# Mutating a nanobody against a Chloroflexota histidine phosphatase family protein

The target was a histidine phosphatase family protein from Chloroflexota.

Target sequence: MKILFVRHAETDWNKANRFQGIIDIDISEHGQHQANLLSEYLYKQIPDINKIYTSPLKRTKHTAMLVAKKFNLNITPLDSLIEYSVGVFAGKNIDEMTTNDQYQDTYEDFMKENNWNLVPAAEKFDSRYQRAIKALQTIFNDSDKDSCILVVSHGGFMQTLISVLLGSKRVWGFQTNNTGIYEFSIEENNIQLSDEGEWIYKQDDYIALNPKKWSIIRFNDVAHLKERE

Starting nanobody, numbered sequentially along the chain: QVQLQESGGGLVQPGGSLRLSCAASGRIDSDGAVSWFRQAPGKEREFVATAALSVNFKFYADSVQGRFTVSRDNAKNTVYLQMNSLKPEDTAVYYCAIRSEDEKDDYGMYWGQGTQVTVSS

Folding the sequences together gives this model.
Amino acid sequence: MKILFVRHAETDWNKANRFQGIIDIDISEHGQHQANLLSEYLYKQIPDINKIYTSPLKRTKHTAMLVAKKFNLNITPLDSLIEYSVGVFAGKNIDEMTTNDQYQDTYEDFMKENNWNLVPAAEKFDSRYQRAIKALQTIFNDSDKDSCILVVSHGGFMQTLISVLLGSKRVWGFQTNNTGIYEFSIEENNIQLSDEGEWIYKQDDYIALNPKKWSIIRFNDVAHLKERE
Amino acid sequence: QVQLQESGGGLVQPGGSLRLSCAASGRIDSDGAVSWFRQAPGKEREFVATAALSVNFKFYADSVQGRFTVSRDNAKNTVYLQMNSLKPEDTAVYYCAIRSEDEKDDYGMYWGQGTQVTVSS
């Protein structure tokens, strides 16, 4: 099977460098252009996409709908794919918390280590990790060897999703461009993701360790954004 | 611009229940979220619960998980906090809060006036 992850297209708050979290900002006019380029590129390069999951937020659903239209597919919203809450930082500038805010000290501490557990009303790291497990369990339980699945999600949460897919207990940080594409090939049948985040065979709970069957094909591929040069 | 008013607080025995209401005087941005916070005497204000307004996403502080539930009534422009199995440590002034829609105040938080909850035998 193949599984692809795509970050939603640009929003005005991406352009303004503001925290979004669970705030339901839709894609901008420029974001719609990015999503159309993505749709054309995916149809040309990966025409065998046959299922689309999306976060329930407007920016991810809208991006997913533009791809789904090109493929003549439906989209399946999945609540566990939502971006993590950024709590009291929603709407604030990411590089600069500029003013007389009662959370100024919290922001300064956050900026030292990016520790979301310090931020009131933000989703804690453990909650994000468990949601990522649940999302992948749902997706893989509905898949077979012929599945080619597109997952449209968010820059922050995709770091956790991809880390869990790779079997990592550590959440890896990596750059996620709007409409950036991540593609994985998984040539295993009869596997499941455990509640502890382990990829195991269903019959005997043996850990799936074969690197010839698990491949990274694309990682933040943005070639569709550069085709107009 | 949006004014928030909490209600439904009061005195209750341990193990009892209360339902708090957060009513808005203007339109609430359907793209946003409503959060509940509480502050006990001599303590810092702490997070209780958050609900997204456009989607079915909610999360809770560990101390209230499984006992408290957030809901809303879109027709009444109101968000509720159902508090079950109340404990003395739940005694606090409860506030609802919403993000400003105004870039001029850098999308700051608007707070209600608060409602007192007292859990005592």

Every structure described here, like every gain, loss or tie, was computed rather than measured.

## Round 1: A33L

A33L likely made a poorer binder than the starting baseline. In CDR1, the binder's A33 rested its methyl group against target I22. Leucine may have been too bulky there, but the variant could not be placed reliably on the target, and alanine stayed.

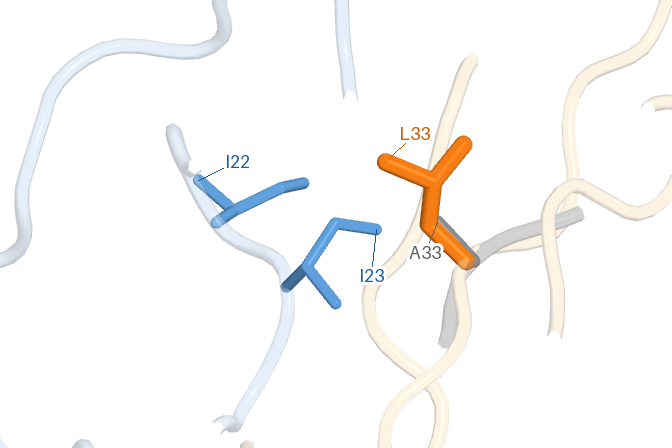
A33L beside target I22 and I23, with the old side chain in gray, the new one in orange and target residues in blue. The close-ups each come from a single predicted structure, whose polar contacts are dashed; the text counts only contacts that most of the models share.

## Round 2: G32F/S54R

For G32F/S54R, predicted affinity declined sharply. The binder's G32 in CDR1 had only grazed target I23, while S54 in CDR2 had hydrogen-bonded to target D24. Arginine might seem a natural partner for aspartate, but both mutations added considerable bulk. No dependable pose emerged, and the pair was dropped without either mutation being singled out.

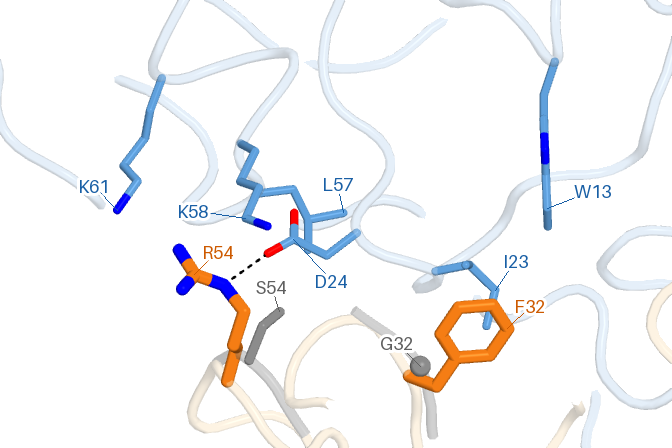
G32F/S54R with target I23, D24, L57 and K58.

## Round 3: A52K

There was reason to expect that A52K made binding much weaker. The binder's A52, in CDR2, just brushed target I22. A long, charged lysine plausibly fitted badly beside that hydrophobic side chain, though there was no trustworthy pose to confirm this. The baseline stood.

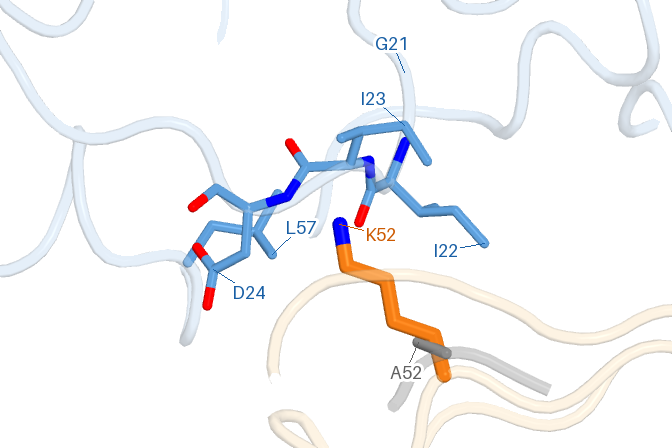
A52K laid onto the earlier design's pose, near target I22, I23, D24 and L57.

## Round 4: F57Y

With F57Y, binding would probably be greatly improved. The binder's F57 in CDR2 had lain against target I22, I82 and R131. Tyrosine kept I22 and I82, gave up R131, and hydrogen-bonded to target E123 and the backbone of S85. The added hydroxyl apparently supplied polar anchoring while the ring retained its hydrophobic seat.

Nearby, binder V55 reached target I82 and binder N56 hydrogen-bonded to target D79, although binder Y107 lost target W13, R18 and G91. This variant became the baseline.

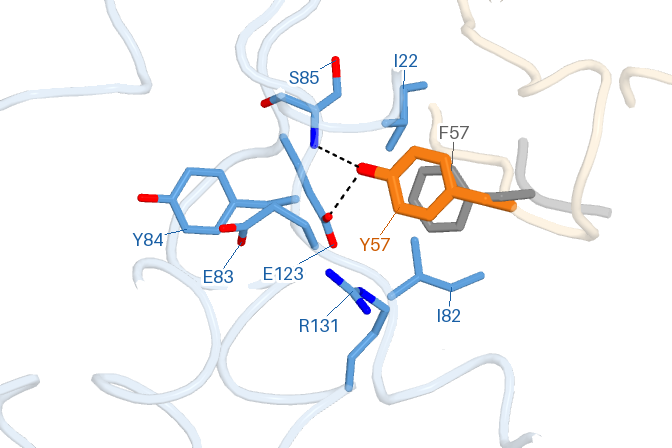
F57Y among target I22, I82, S85, E123 and R131.

## Round 5: A33L

A33L was examined on the new baseline, and the result was a predicted loss in binding. Leucine touched target I22 as alanine had, but binder D31 lost contact with target D24, including their backbone hydrogen bond. The larger side chain may have nudged CDR1 out of position, and it was not kept.

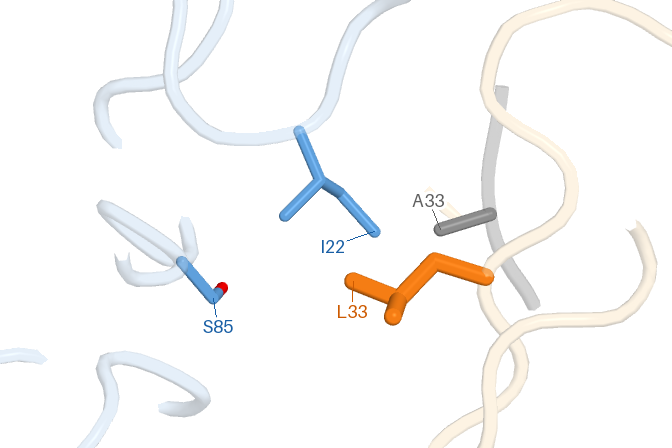
A33L with target I22 and S85.

## Round 6: M109W

M109W likely gave a poorer binder than the baseline. The binder's M109 in CDR3 had leaned on target V88. Tryptophan kept that contact, added target G87 and hydrogen-bonded to the V88 backbone, while binder Y107 recovered target W13, R18 and G91. These richer contacts did not explain the loss. Methionine stayed.

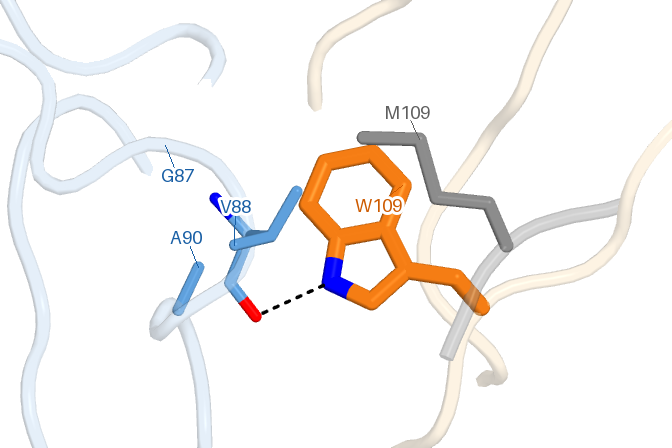
M109W beside target G87, V88 and A90.

## Round 7: F59L

For F59L, computed affinity improved. The binder's F59 in CDR2 had spread across target S85, A121, A122 and E123, whereas leucine touched only E123. A smaller hydrophobic side chain may have sat more comfortably where binder Y57 also engaged S85 and E123, but the contacts alone did not account for the gain. F57Y/F59L became the baseline.

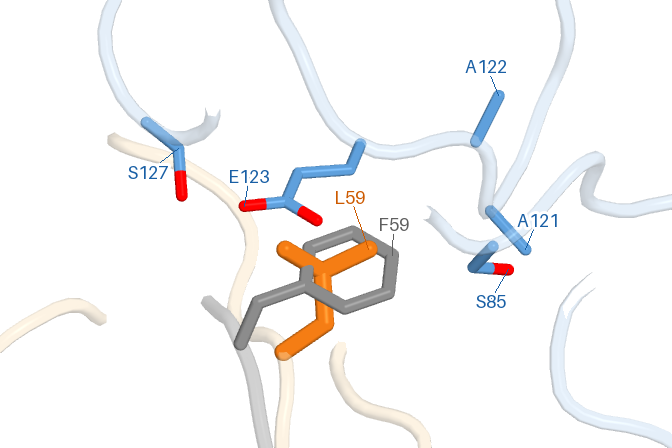
F59L with target S85, A121, A122 and E123.

## Round 8: A33L

On this baseline, A33L was expected to make binding far weaker. Leucine reached target I23 as well as I22, and binder E103 moved away from the like charge of target E96. Neither change explained so large a loss. Still, leucine had now fared badly in three backgrounds, suggesting limited room, and alanine was retained.

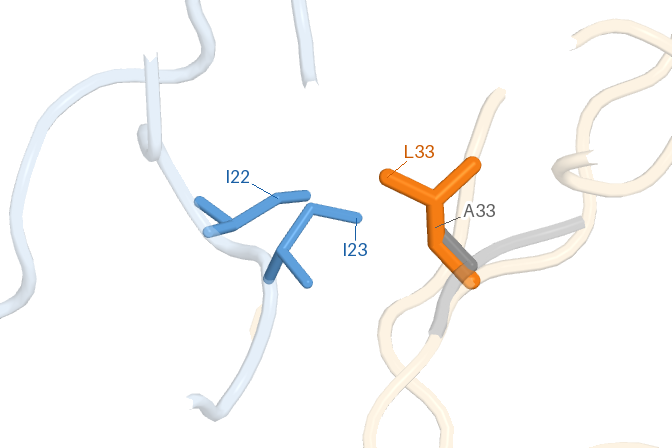
A33L next to target I22 and I23.

## Round 9: Y57H/D106E

With Y57H/D106E, binding would probably be severely compromised. The binder's D106 in CDR3 had only skimmed target Q102, whereas Y57 had bridged hydrophobic and polar partners. Histidine's shorter reach toward target S85 and E123 was the natural suspect, but the mutations came together and yielded no reliable pose. Both were discarded.

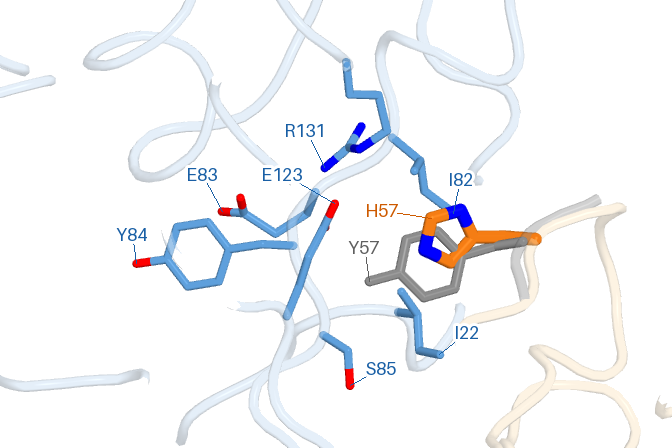
Y57H among target I22, I82, S85 and E123.

## Round 10: E103D

For E103D, modelled binding came out at parity with the baseline. The binder's E103 in CDR3 had sat near the negative charge of target E96. Aspartate formed a salt bridge with target K92 but remained close to E96. The new attraction brought no evident net benefit, so glutamate stayed.

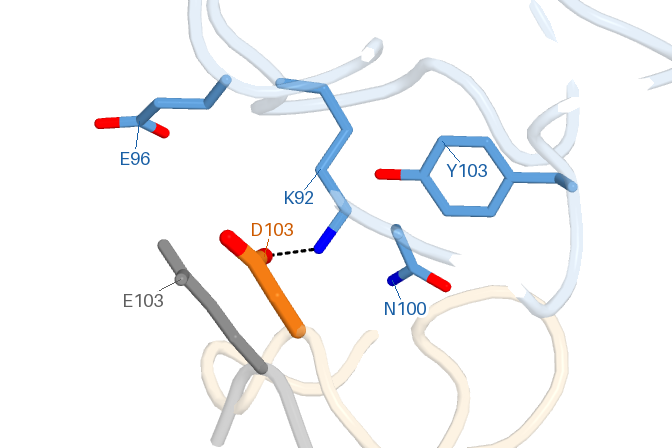
E103D near target K92 and E96.

## Round 11: N56Y

N56Y likely produced a poorer binder than the baseline. The binder's N56 in CDR2 had hydrogen-bonded to target D79, and tyrosine lay against D79 without that bond. Binder Y107 picked up target G91, but trading a compact amide for a ring beside a carboxylate probably cost more. Asparagine was kept.

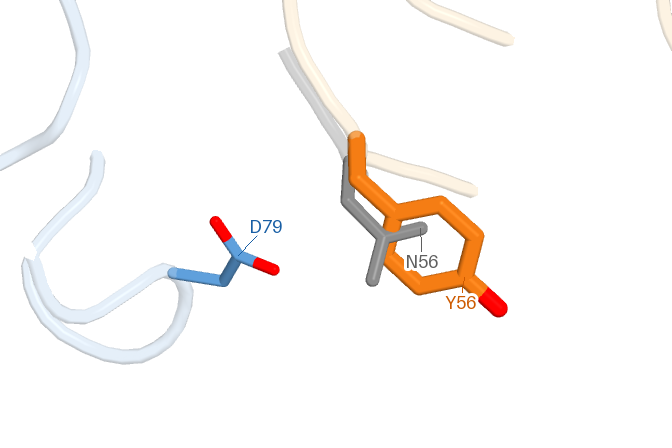
N56Y beside target D79.

## Round 12: D31A/R99L

For D31A/R99L, predicted affinity held steady. In CDR1, alanine preserved the backbone hydrogen bond with target D24 while removing both the repulsion from D24 and the salt bridge to target K58. In CDR3, leucine kept arginine's contact with target A90 but lost W13, and binder Y107 gained target W13 and I23. These exchanges may have cancelled out. The baseline was unchanged.

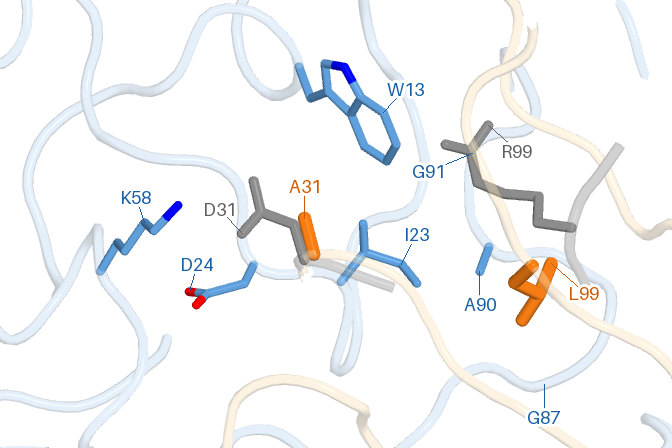
D31A/R99L with target W13, I23, D24, K58 and A90.

## Round 13: L59V/D106N

There was reason to expect weaker binding from L59V/D106N. Valine still touched target E123, and asparagine replaced a glancing contact with target Q102 by meeting K92 and hydrogen-bonding to R18. Binder F47 and Y107 also gained contacts, although binder N56 sat less snugly against target D79. The contacts offered no clear cause, and neither mutation was carried forward.

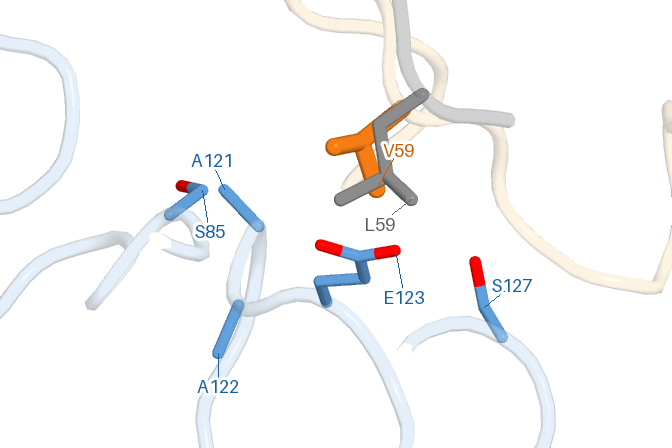
L59V with target S85, A121, A122 and E123.

## Round 14: N56D/Y57A

With N56D/Y57A, binding would probably be badly compromised. Aspartate put a negative charge where binder N56 had hydrogen-bonded to the acidic target D79. Alanine removed the ring and hydroxyl that had engaged target I22, I82, S85 and E123. Either could have hurt, but no convincing complex was obtained, and the baseline stood.

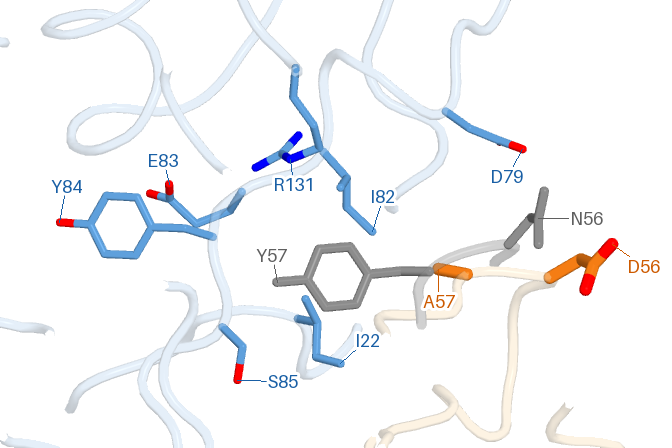
N56D/Y57A near target I22, D79, I82 and S85.

## Round 15: R99V/Y107W

For R99V/Y107W, the result was a predicted gain in binding over the baseline. In CDR3, binder R99 had touched target W13 and A90; valine kept A90 and exchanged W13 for I23. Binder Y107 had contacted target Q102 and made a backbone hydrogen bond to target Y103; tryptophan instead settled against target W13, I23 and I25.

Together the mutations seemed to cover this hydrophobic patch better, though neither was tested alone. Binder N56 lost some packing against target D79 but kept its hydrogen bond. Both mutations entered the baseline.

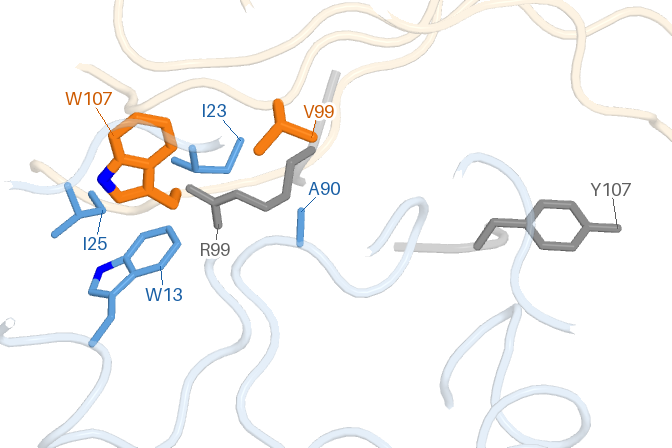
R99V/Y107W with target W13, I23, I25 and A90, the old binder laid onto the new pose.

## Round 16: S35T

S35T likely left the binder on par with the baseline. Serine and threonine at this CDR1 position both made only marginal contact with target A121, so the extra methyl group apparently had little to offer. Framework F37 of the binder lost target P120 without evident cost. Serine stayed.

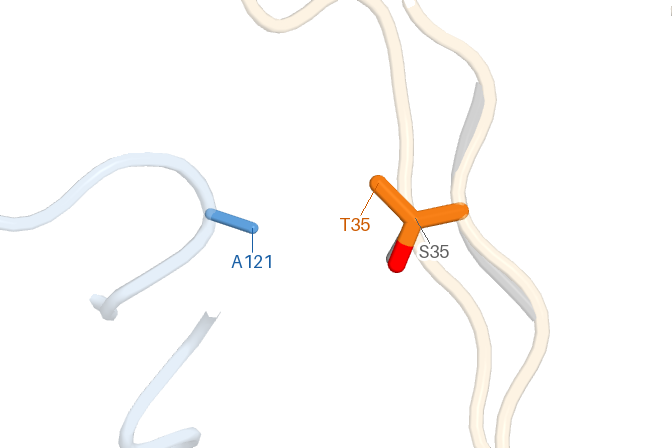
S35T beside target A121.

## The final design and what the target favors

The best design carried F57Y/F59L/R99V/Y107W and was predicted to bind far better than the starting nanobody, with a confidently modelled interface.

Final sequence: QVQLQESGGGLVQPGGSLRLSCAASGRIDSDGAVSWFRQAPGKEREFVATAALSVNYKLYADSVQGRFTVSRDNAKNTVYLQMNSLKPEDTAVYYCAIVSEDEKDDWGMYWGQGTQVTVSS

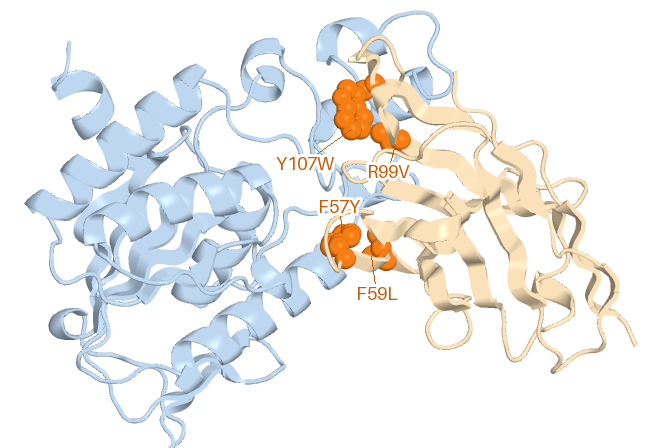
The final complex, with the target in pale blue, the binder in pale orange and the side chains changed from the start as orange spheres.

Above all, the predictions favored tyrosine at binder position 57, with its ring against target I22 and I82 and its hydroxyl bonded to E123 and the S85 backbone. Around it, they preferred leucine to phenylalanine at 59, and a hydrogen-bonding asparagine to tyrosine at 56, facing target D79. In CDR3 they favored the hydrophobic pair V99 and W107 over target W13, I23, I25 and A90, with methionine at 109 against target V88.

Small residues were retained along target I22 to D24: binder G32, A33, A52 and S54, with S54 and the D31 backbone hydrogen-bonding to target D24. The predictions argued against bulk at those small positions, tryptophan at 109 and combinations that removed Y57. Extra contacts alone were a poor guide to predicted affinity.